The target is a gamma-glutamylcyclotransferase family protein: MLTIYVFVYGTLRAGESNDVARAAEARAIAQPRLIGEATLRGHLYDFGAYPGLVRDDTAQPVRGEVYEMVQALLPVLDEIEEVYPGEVGLFVREVCEIEVDGRRLSCFYYPIHADRATGLPRIESGDWVDHDRVRRERSTQ

The starting binder is a nanobody, numbered sequentially along its chain: QLQLVESGGGLVQAGGSMRLSCAASRNVDDYRVGWHRQAPGKQRELVAKILSLVTLYADSVKGRFTISRDNTKNTVYLQMNSLKVEDTAVYYCAARPYTSLPVYWGQGTQVTVSS

Modelled complex:
């Protein structure tokens, strides 16, 4: 069984709307294993229901999680992010090196191109989960 | 269940303009909404997509088509300018919630561009 590493920073994170563990369960695919929390430097932008990451090695850290998962889960993540061959989309699937738990791992992740972030609010904290929680609390006042 | 109804299609001369409407049965602010088209004998293709505050266009229509949303009317529009014979197709509205995999499709509206 082939396994891969994936860095998640937005709705795929634990407890969020597209939680990767729930995505695996829904498709009867083996549960992903949390390796640990990690960061990736860049700008995190607010699209309302989800964030988008633009890589920038000079920027502040963006908070996320690294999972080990079976390769069969990757097409499901592509579906969630609407990454399709030959079709224009907001997200792209790329590979980056991530330091987690004292190791450097090659991880898939789903950034956006910088031109897709023009005029959007930034999430200055770099933490989607905290940002989403605060936003939900305001909408219930 | 989300229902989508397209309207606004018809016959138009090349170089003309047309606006399509996609009326949703409920609020779609939390949906990824797009227009697709299918010409006879061809595969259905994405034309334009609106995701929150971002719009995306296929290269073949960029600069000619504009997708927009009126949240007060639960309606997504496709403004089509500088129409070409190659734009002739059935146009479908599609919506997918950010938290779900199912895609909801309308029944389509025919656009015919004559020379």
């Amino acid at each position: 069984m082939l396994t891969i590493y994936v860095f998640v920073y937005g709705t795929l994170r634990a407890g969020e709307s597209n939680d990767v563990a729930r995505a695996a369960e829904a498709r009867a695919i083996a549960q992903p294993r949390l390796i640990g929390e990690a960061t990736l430097r860049g700008h995190l932008y607010d699209f309302g229901a989800y964030p988008g990451l633009v890589r920038d090695d000079t920027a502040q850290p963006v908070r996320g999680e690294v999972y080990e998962m079976v390769q069969a889960l990757l097409p499901v993540l592509d579906e969630i992010e609407e990454v399709y061959p030959g079709e224009v989309g907001l997200f792209v699937r790329e590979v980056c090196e991530i330091e987690v738990d004292g190791r450097r791992l090659s991880c898939f992740y789903y950034p956006i191109h910088a031109d897709r972030a023009t005029g959007l609010p930034r999430i200055e904290s770099g933490d989607w989960v905290d940002h989403d929680r605060v936003r939900r609390e305001r909408s219930t006042q | 269940q989300l229902q989508l109804v397209e309207s606004g299609g018809g016959l138009v001369q090349a170089g003309g303009s047309m606006r399509l409407s996609c009326a949703a049965s409920r609020n779609v602010d939390d949906y990824r909404v797009g227009w697709h088209r299918q010409a006879p004998g061809k595969q259905r293709e994405l034309v334009a997509k609106i995701l929150s505050l971002v719009t995306l266009y296929a290269d073949s229509v960029k600069g000619r088509f504009t997708i927009s949303r009126d949240n007060t009317k639960n309606t997504v529009y496709l403004q089509m300018n500088s129409l070409k014979v190659e734009d002739t197709a059935v146009y479908y509205c599609a919506a997918r919630p950010y938290t779900s995999l199912p895609v909801y499709w309308g029944q389509g509206t025919q656009v015919t561009v004559s020379s």

All structures and binding effects described here come from computation rather than measurement.

Trial 1 combines Arg32His in CDR1 with Tyr98Met and Leu101Tyr in CDR3, and computed binding goes down sharply. In the starting design, Arg32 forms a salt bridge with target Glu82 and a hydrogen bond to the backbone of target Ile80. Binder Tyr98 rests against target Ala49 and Tyr50, and binder Leu101 against target Ile80. The variant cannot be placed reliably on the target, so its contacts are unknown and no single edit can be blamed. The starting design remains the template, the design on which the next edits are made.

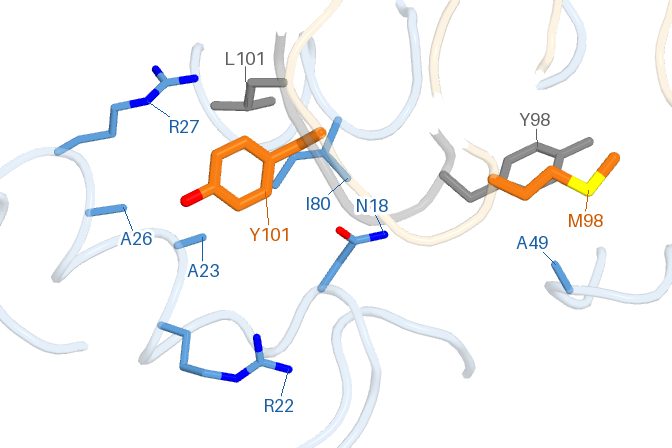
Leu101Tyr and Tyr98Met are shown near target Asn18, Arg27, Ala49 and Ile80, with old side chains in gray, new ones in orange and target residues in blue. In every panel, a dashed line is a polar contact in that particular model; the text follows the consensus of the predictions, so the two can differ.

Trial 2 pairs Tyr98Phe with Thr99Ser in CDR3. It ranks lower, and the template stays. Phe98 lacks the tyrosine hydroxyl but keeps the same contacts, while Ser99, a methyl group smaller, only grazes target Ser17 and Asn18 where threonine packed against Ser17. Elsewhere, binder Leu56 loses contact with target Val88, and binder Arg96 loses a hydrogen bond to target Tyr84. These scattered losses may add up, but they cannot be assigned to either edit.

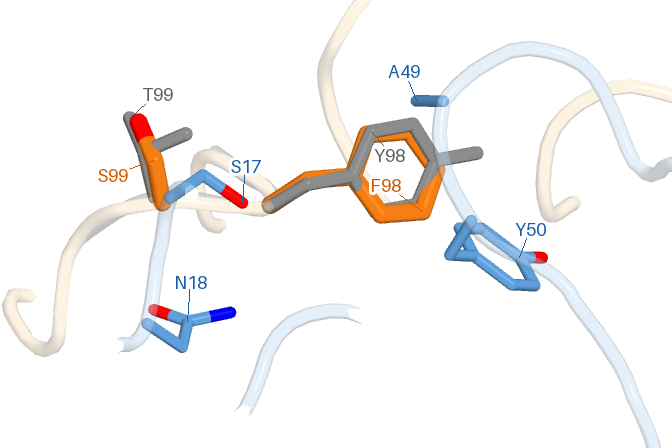
Tyr98Phe and Thr99Ser are shown with target Ser17, Asn18, Ala49 and Tyr50.

Trial 3 pairs Leu53Pro in CDR2 with Tyr98Phe, and it ranks far higher. Where Leu53 touched target Leu120, Pro53 lies against target Phe47. Binder Ser52 gives up its hydrogen bond to the Phe47 backbone, and binder Leu51 and Ser52 both gain backbone hydrogen bonds to target Tyr50. Phe98 stays against Tyr50, although binder Arg96 again loses its bond to target Tyr84. Proline restricts the backbone and may favor a loop shape suited to this surface, but its effect is not isolated here. Both edits enter the template.

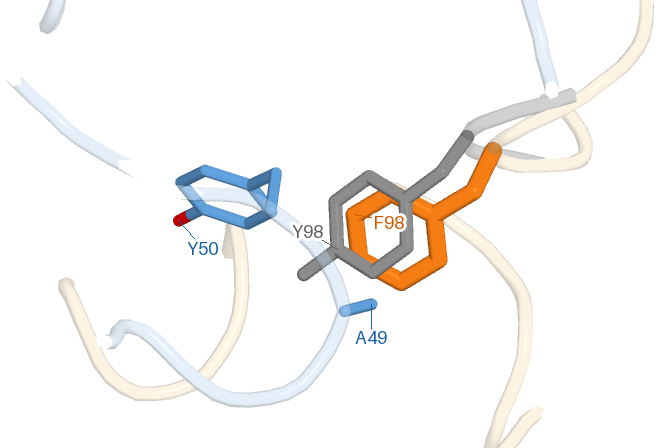
Tyr98Phe is shown with target Ala49 and Tyr50.

Trial 4 makes the single edit Thr99Asn, which is predicted to be harmless but brings no gain. In the current template, Thr99 only brushes target Ser17 and Asn18. Asparagine sits more closely against Ser17, and binder Leu101 gains contact with target Arg27. Added contacts evidently need not improve a design, and the template is unchanged.

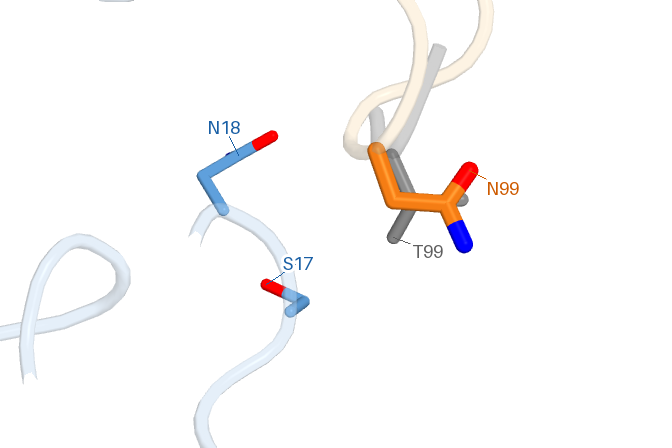
Thr99Asn is shown with target Ser17 and Asn18.

Trial 5 brings together Val28Ile in CDR1, Leu51Ile in CDR2 and Thr99Ser in CDR3. The set is expected to enhance affinity, and all three edits are carried forward. Binder position 28 has no lasting contact before or after, and position 99 still only skims the target. Ile51 keeps its backbone hydrogen bond and packing with target Tyr50 but no longer touches target Leu90. Nearby, binder Lys49 adds a salt bridge with target Glu87 to the one it has with Glu82. That charge pair may account for the gain, though the edit responsible is unknown.

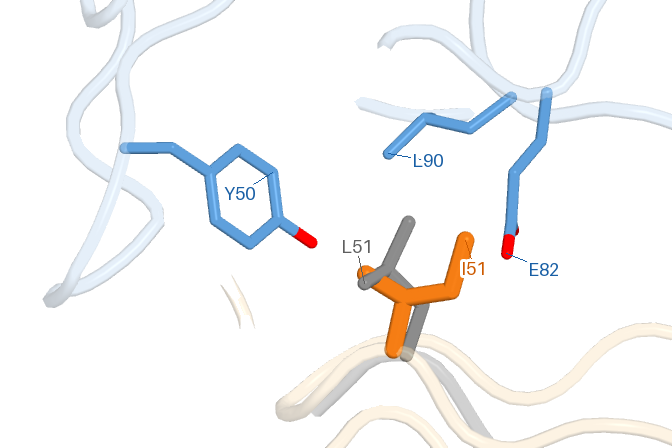
Leu51Ile is shown with target Tyr50, Glu82 and Leu90.

Trial 6 tests Arg96Phe in CDR3, an edit predicted to be very harmful. Arg96 donates a hydrogen bond to the backbone of target Glu79 and forms a salt bridge with target Glu82. A phenyl ring can do neither, and no dependable bound structure emerges for the variant. This acidic patch appears to need a positive, hydrogen-bonding partner, and the template keeps its arginine.

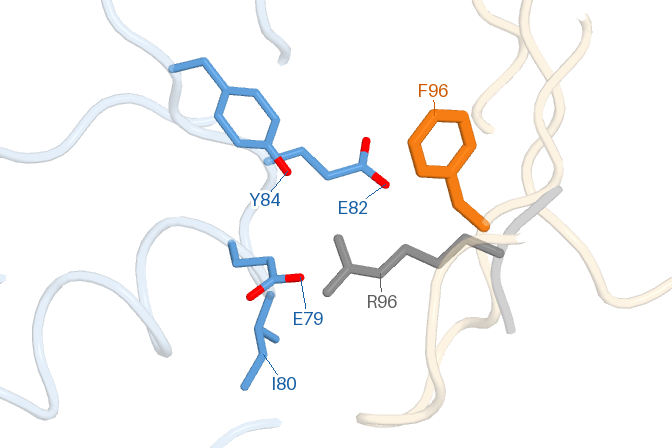
Arg96Phe is shown with target Glu79, Ile80, Glu82 and Tyr84.

In trial 7, the CDR2 edit Pro53Arg ranks far lower and is set aside. Arginine leaves the proline's partner, target Phe47, to lie against target Leu120 and hydrogen bond to the backbone of Gly119. Meanwhile, binder Ile51 and Ser52 both lose their backbone hydrogen bonds to target Tyr50. Those bonds are also absent with leucine at position 53, which suggests that proline holds the loop in the shape that forms them.

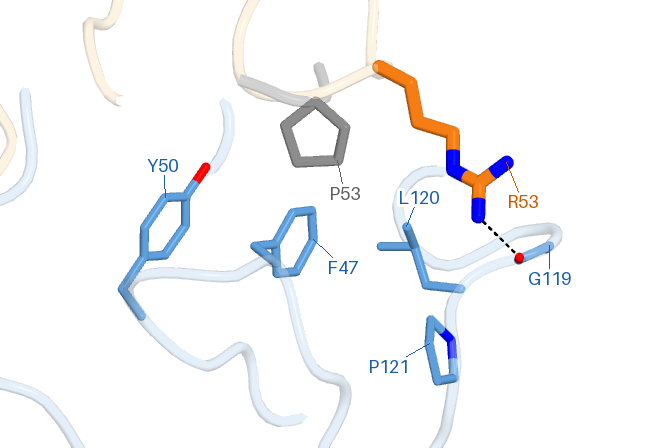
Pro53Arg is shown with target Phe47, Tyr50, Gly119 and Leu120.

Trial 8 introduces Ser100Tyr in CDR3, and computed binding stays about level. Both residues touch target Ile80 and bond through their backbone to target Asn18, but tyrosine also reaches target Arg22, Ala23 and Ala26. At the same time, binder Arg96 comes close to target Arg27. Repulsion between these positive charges may offset the extra packing. The template retains serine.

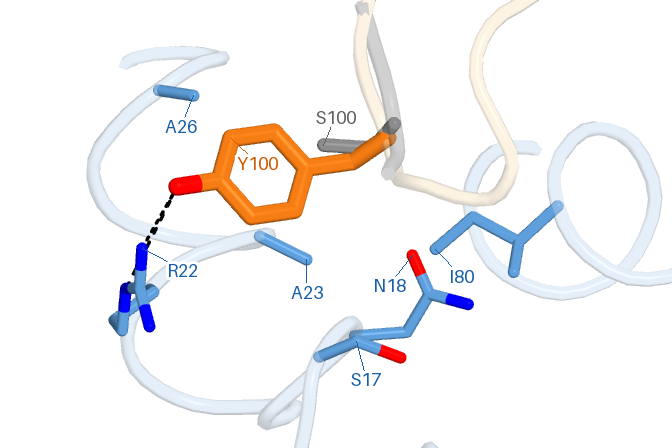
Ser100Tyr is shown with target Asn18, Arg22, Ala23, Ala26 and Ile80.

Trial 9 tests Pro102Arg in CDR3, which is predicted to be helpful and joins the template. Neither residue makes a persistent contact with the target, so the effect is probably indirect. Binder Arg96 now packs against target Ile80 and gains a hydrogen bond to its backbone. Removing proline may let the loop settle differently, and an added positive charge may also suit the acidic site.

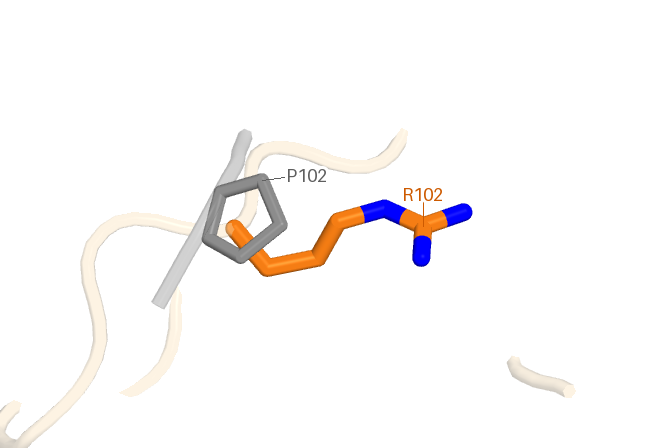
Pro102Arg is shown with no target residue near enough to be drawn.

Trial 10 alters CDR3 with Phe98Asp, Ser99Val and Arg102Gln. Together they are expected to reduce affinity, and none is kept. Asp98 preserves the backbone hydrogen bond to target Asn18 but loses the packing against target Tyr50. Val99 touches target Ser17 as serine does, and Gln102 has no steady partner. The edits add a negative charge and remove a positive one, which may be unfavorable at a site rich in glutamate, but their individual effects are unresolved.

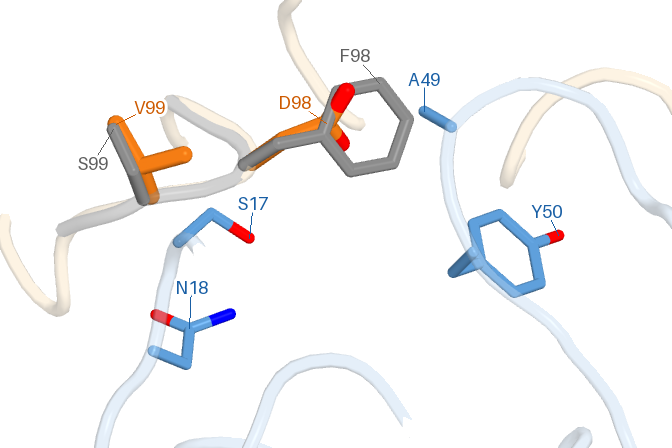
Phe98Asp and Ser99Val are shown with target Ser17, Asn18, Ala49 and Tyr50.

Trial 11 combines Ser52Gly and Thr55Asp in CDR2 with Ser99Lys in CDR3, and it ranks far below the template, which stands. Before the edits, binder Ser52 bonds through its backbone to target Tyr50, binder Thr55 lightly touches target Arg116, and binder Ser99 rests on target Ser17. Glycine could loosen CDR2, or lysine could crowd its neighbors, but the variant's placement is too uncertain to support either explanation.

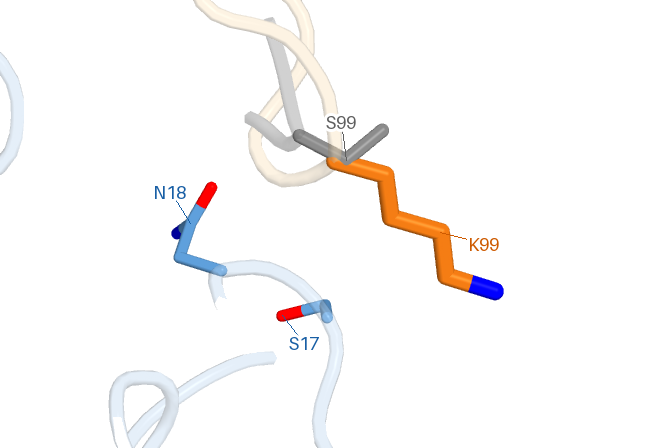
Ser99Lys is shown with target Ser17 and Asn18.

With Ser99Gly alone in trial 12, computed binding goes down. Packing against target Ser17 fades to a glancing contact, and neighboring binder Phe98 loses its backbone hydrogen bond to target Asn18, despite gaining contact with target Ala49. Since threonine and asparagine perform alike here, the likely problem is glycine's flexibility and lack of a side chain. Serine stays.

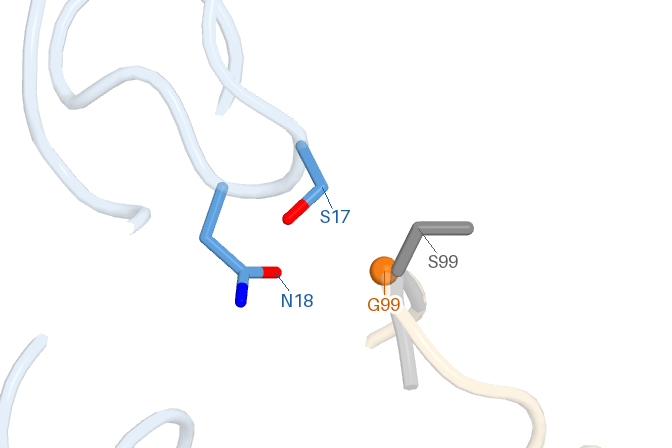
Ser99Gly is shown with target Ser17 and Asn18.

Trial 13 edits each CDR, with Arg32Met, Lys49Asn and Leu101Met. The combination is predicted to be severely harmful and is dropped. In the template, Arg32 pairs with target Glu82, binder Lys49 pairs with target Glu82 and Glu87, and binder Leu101 sits against target Arg27, Glu79 and Ile80. Losing both positive charges is a plausible cause, although the edits are not separated and the variant has no trustworthy bound model.

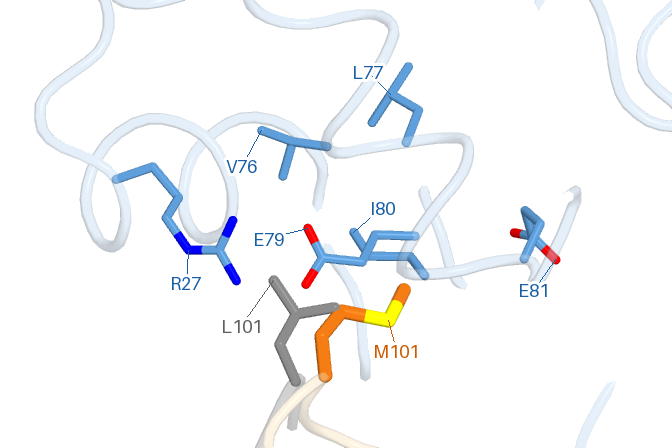
Leu101Met is shown near target Arg27, Val76, Glu79 and Ile80, with the variant superimposed on the template's pose.

Trial 14 tests Phe98Asn, which ranks about the same as the template and does not replace it. Asparagine loses the ring's packing against target Tyr50 but keeps the backbone hydrogen bond to target Asn18. The ring therefore seems dispensable, and its loss alone is unlikely to explain trial 10.

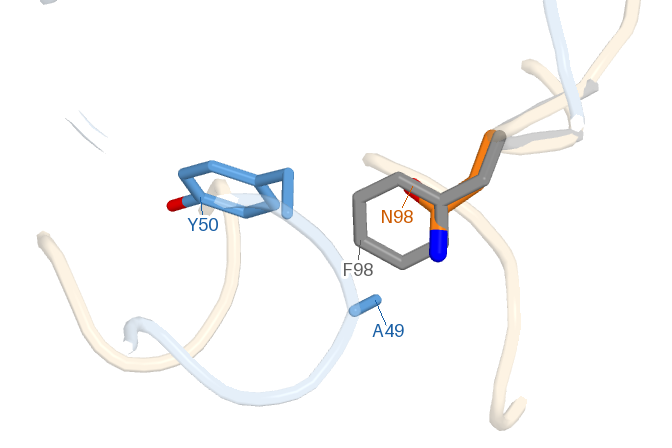
Phe98Asn is shown with target Ala49 and Tyr50.

In trial 15, Arg32Tyr in CDR1 is expected to reduce affinity greatly, and the template is retained. Tyrosine packs against target Tyr50 and Glu82 but replaces neither the salt bridge with Glu82 nor the hydrogen bond to the backbone of target Ile80. Binder CDR2 is disturbed too: Lys49 parts from target Glu87, Ile51 loses its hydrogen bond to target Tyr50, and Val54 leaves target Phe47. Arginine thus appears both to complement the target's charge and to help seat the neighboring loop.

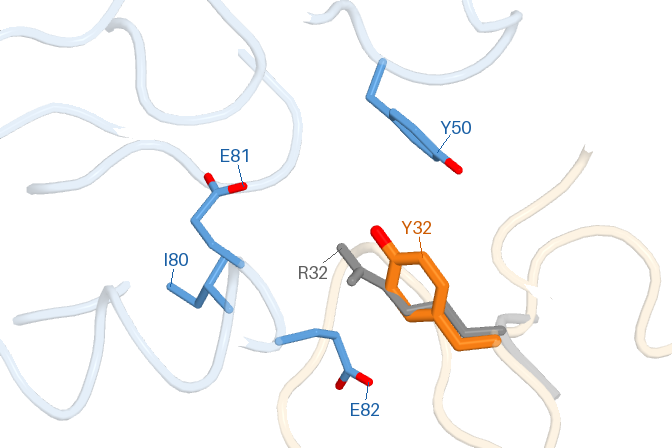
Arg32Tyr is shown with target Tyr50, Ile80, Glu81 and Glu82.

Trial 16 makes the CDR3 edit Leu101Ser, which ranks lower and is not adopted. Serine hydrogen bonds to target Arg27 but gives up leucine's packing against target Arg27, Glu79 and Ile80. Binder Arg96 also loses its contacts with Ile80, and binder Leu56 its contact with target Val88. A small polar group seems a poor substitute for nonpolar bulk against these helical residues.

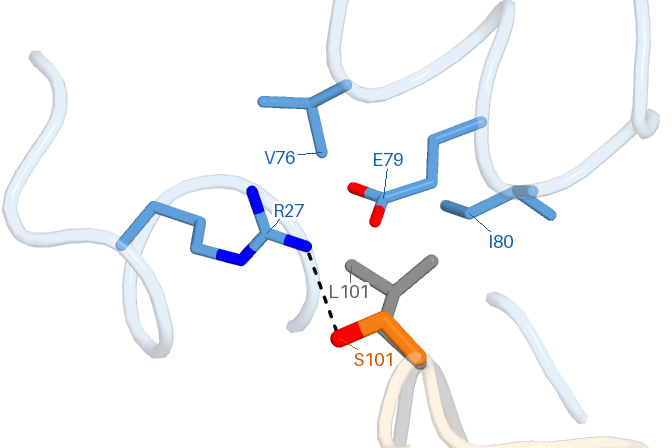
Leu101Ser is shown with target Arg27, Val76, Glu79 and Ile80.

The best design overall is the template from trial 9, carrying Val28Ile, Leu51Ile, Leu53Pro, Tyr98Phe, Thr99Ser and Pro102Arg. It ranks far higher than the starting design, and its interface is predicted with confidence.

Its sequence is: QLQLVESGGGLVQAGGSMRLSCAASRNIDDYRVGWHRQAPGKQRELVAKIISPVTLYADSVKGRFTISRDNTKNTVYLQMNSLKVEDTAVYYCAARPFSSLRVYWGQGTQVTVSS

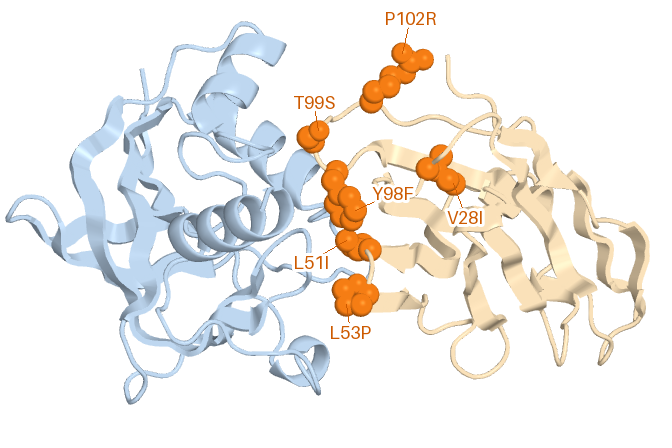
The final complex is shown with the target in pale blue, the binder in pale orange and the side chains that differ from the start as orange spheres.

Against this target, the predictions favor positive side chains facing the acidic patch. Binder Arg32 and Arg96 pair with target Glu82 and bond to the nearby backbone, while binder Lys49 spans target Glu82 and Glu87. In CDR2 they favor Pro53 against target Phe47, with the backbone of binder residues 51 and 52 bonded to target Tyr50. The nonpolar binder residues Val54 and Leu56 add packing, though neither is varied.

In CDR3, the predictions favor a nonpolar side chain such as leucine at 101, a small polar residue at 99, and arginine over proline at 102. Positions 98 and 100 tolerate different side chains in variants that keep their backbone hydrogen bonds to target Asn18. The changes to avoid are aromatic replacements for Arg32 or Arg96, arginine at 53, glycine at 99 and serine at 101. New side-chain contacts are not predicted to make up for losing the central salt bridges and backbone hydrogen bonds.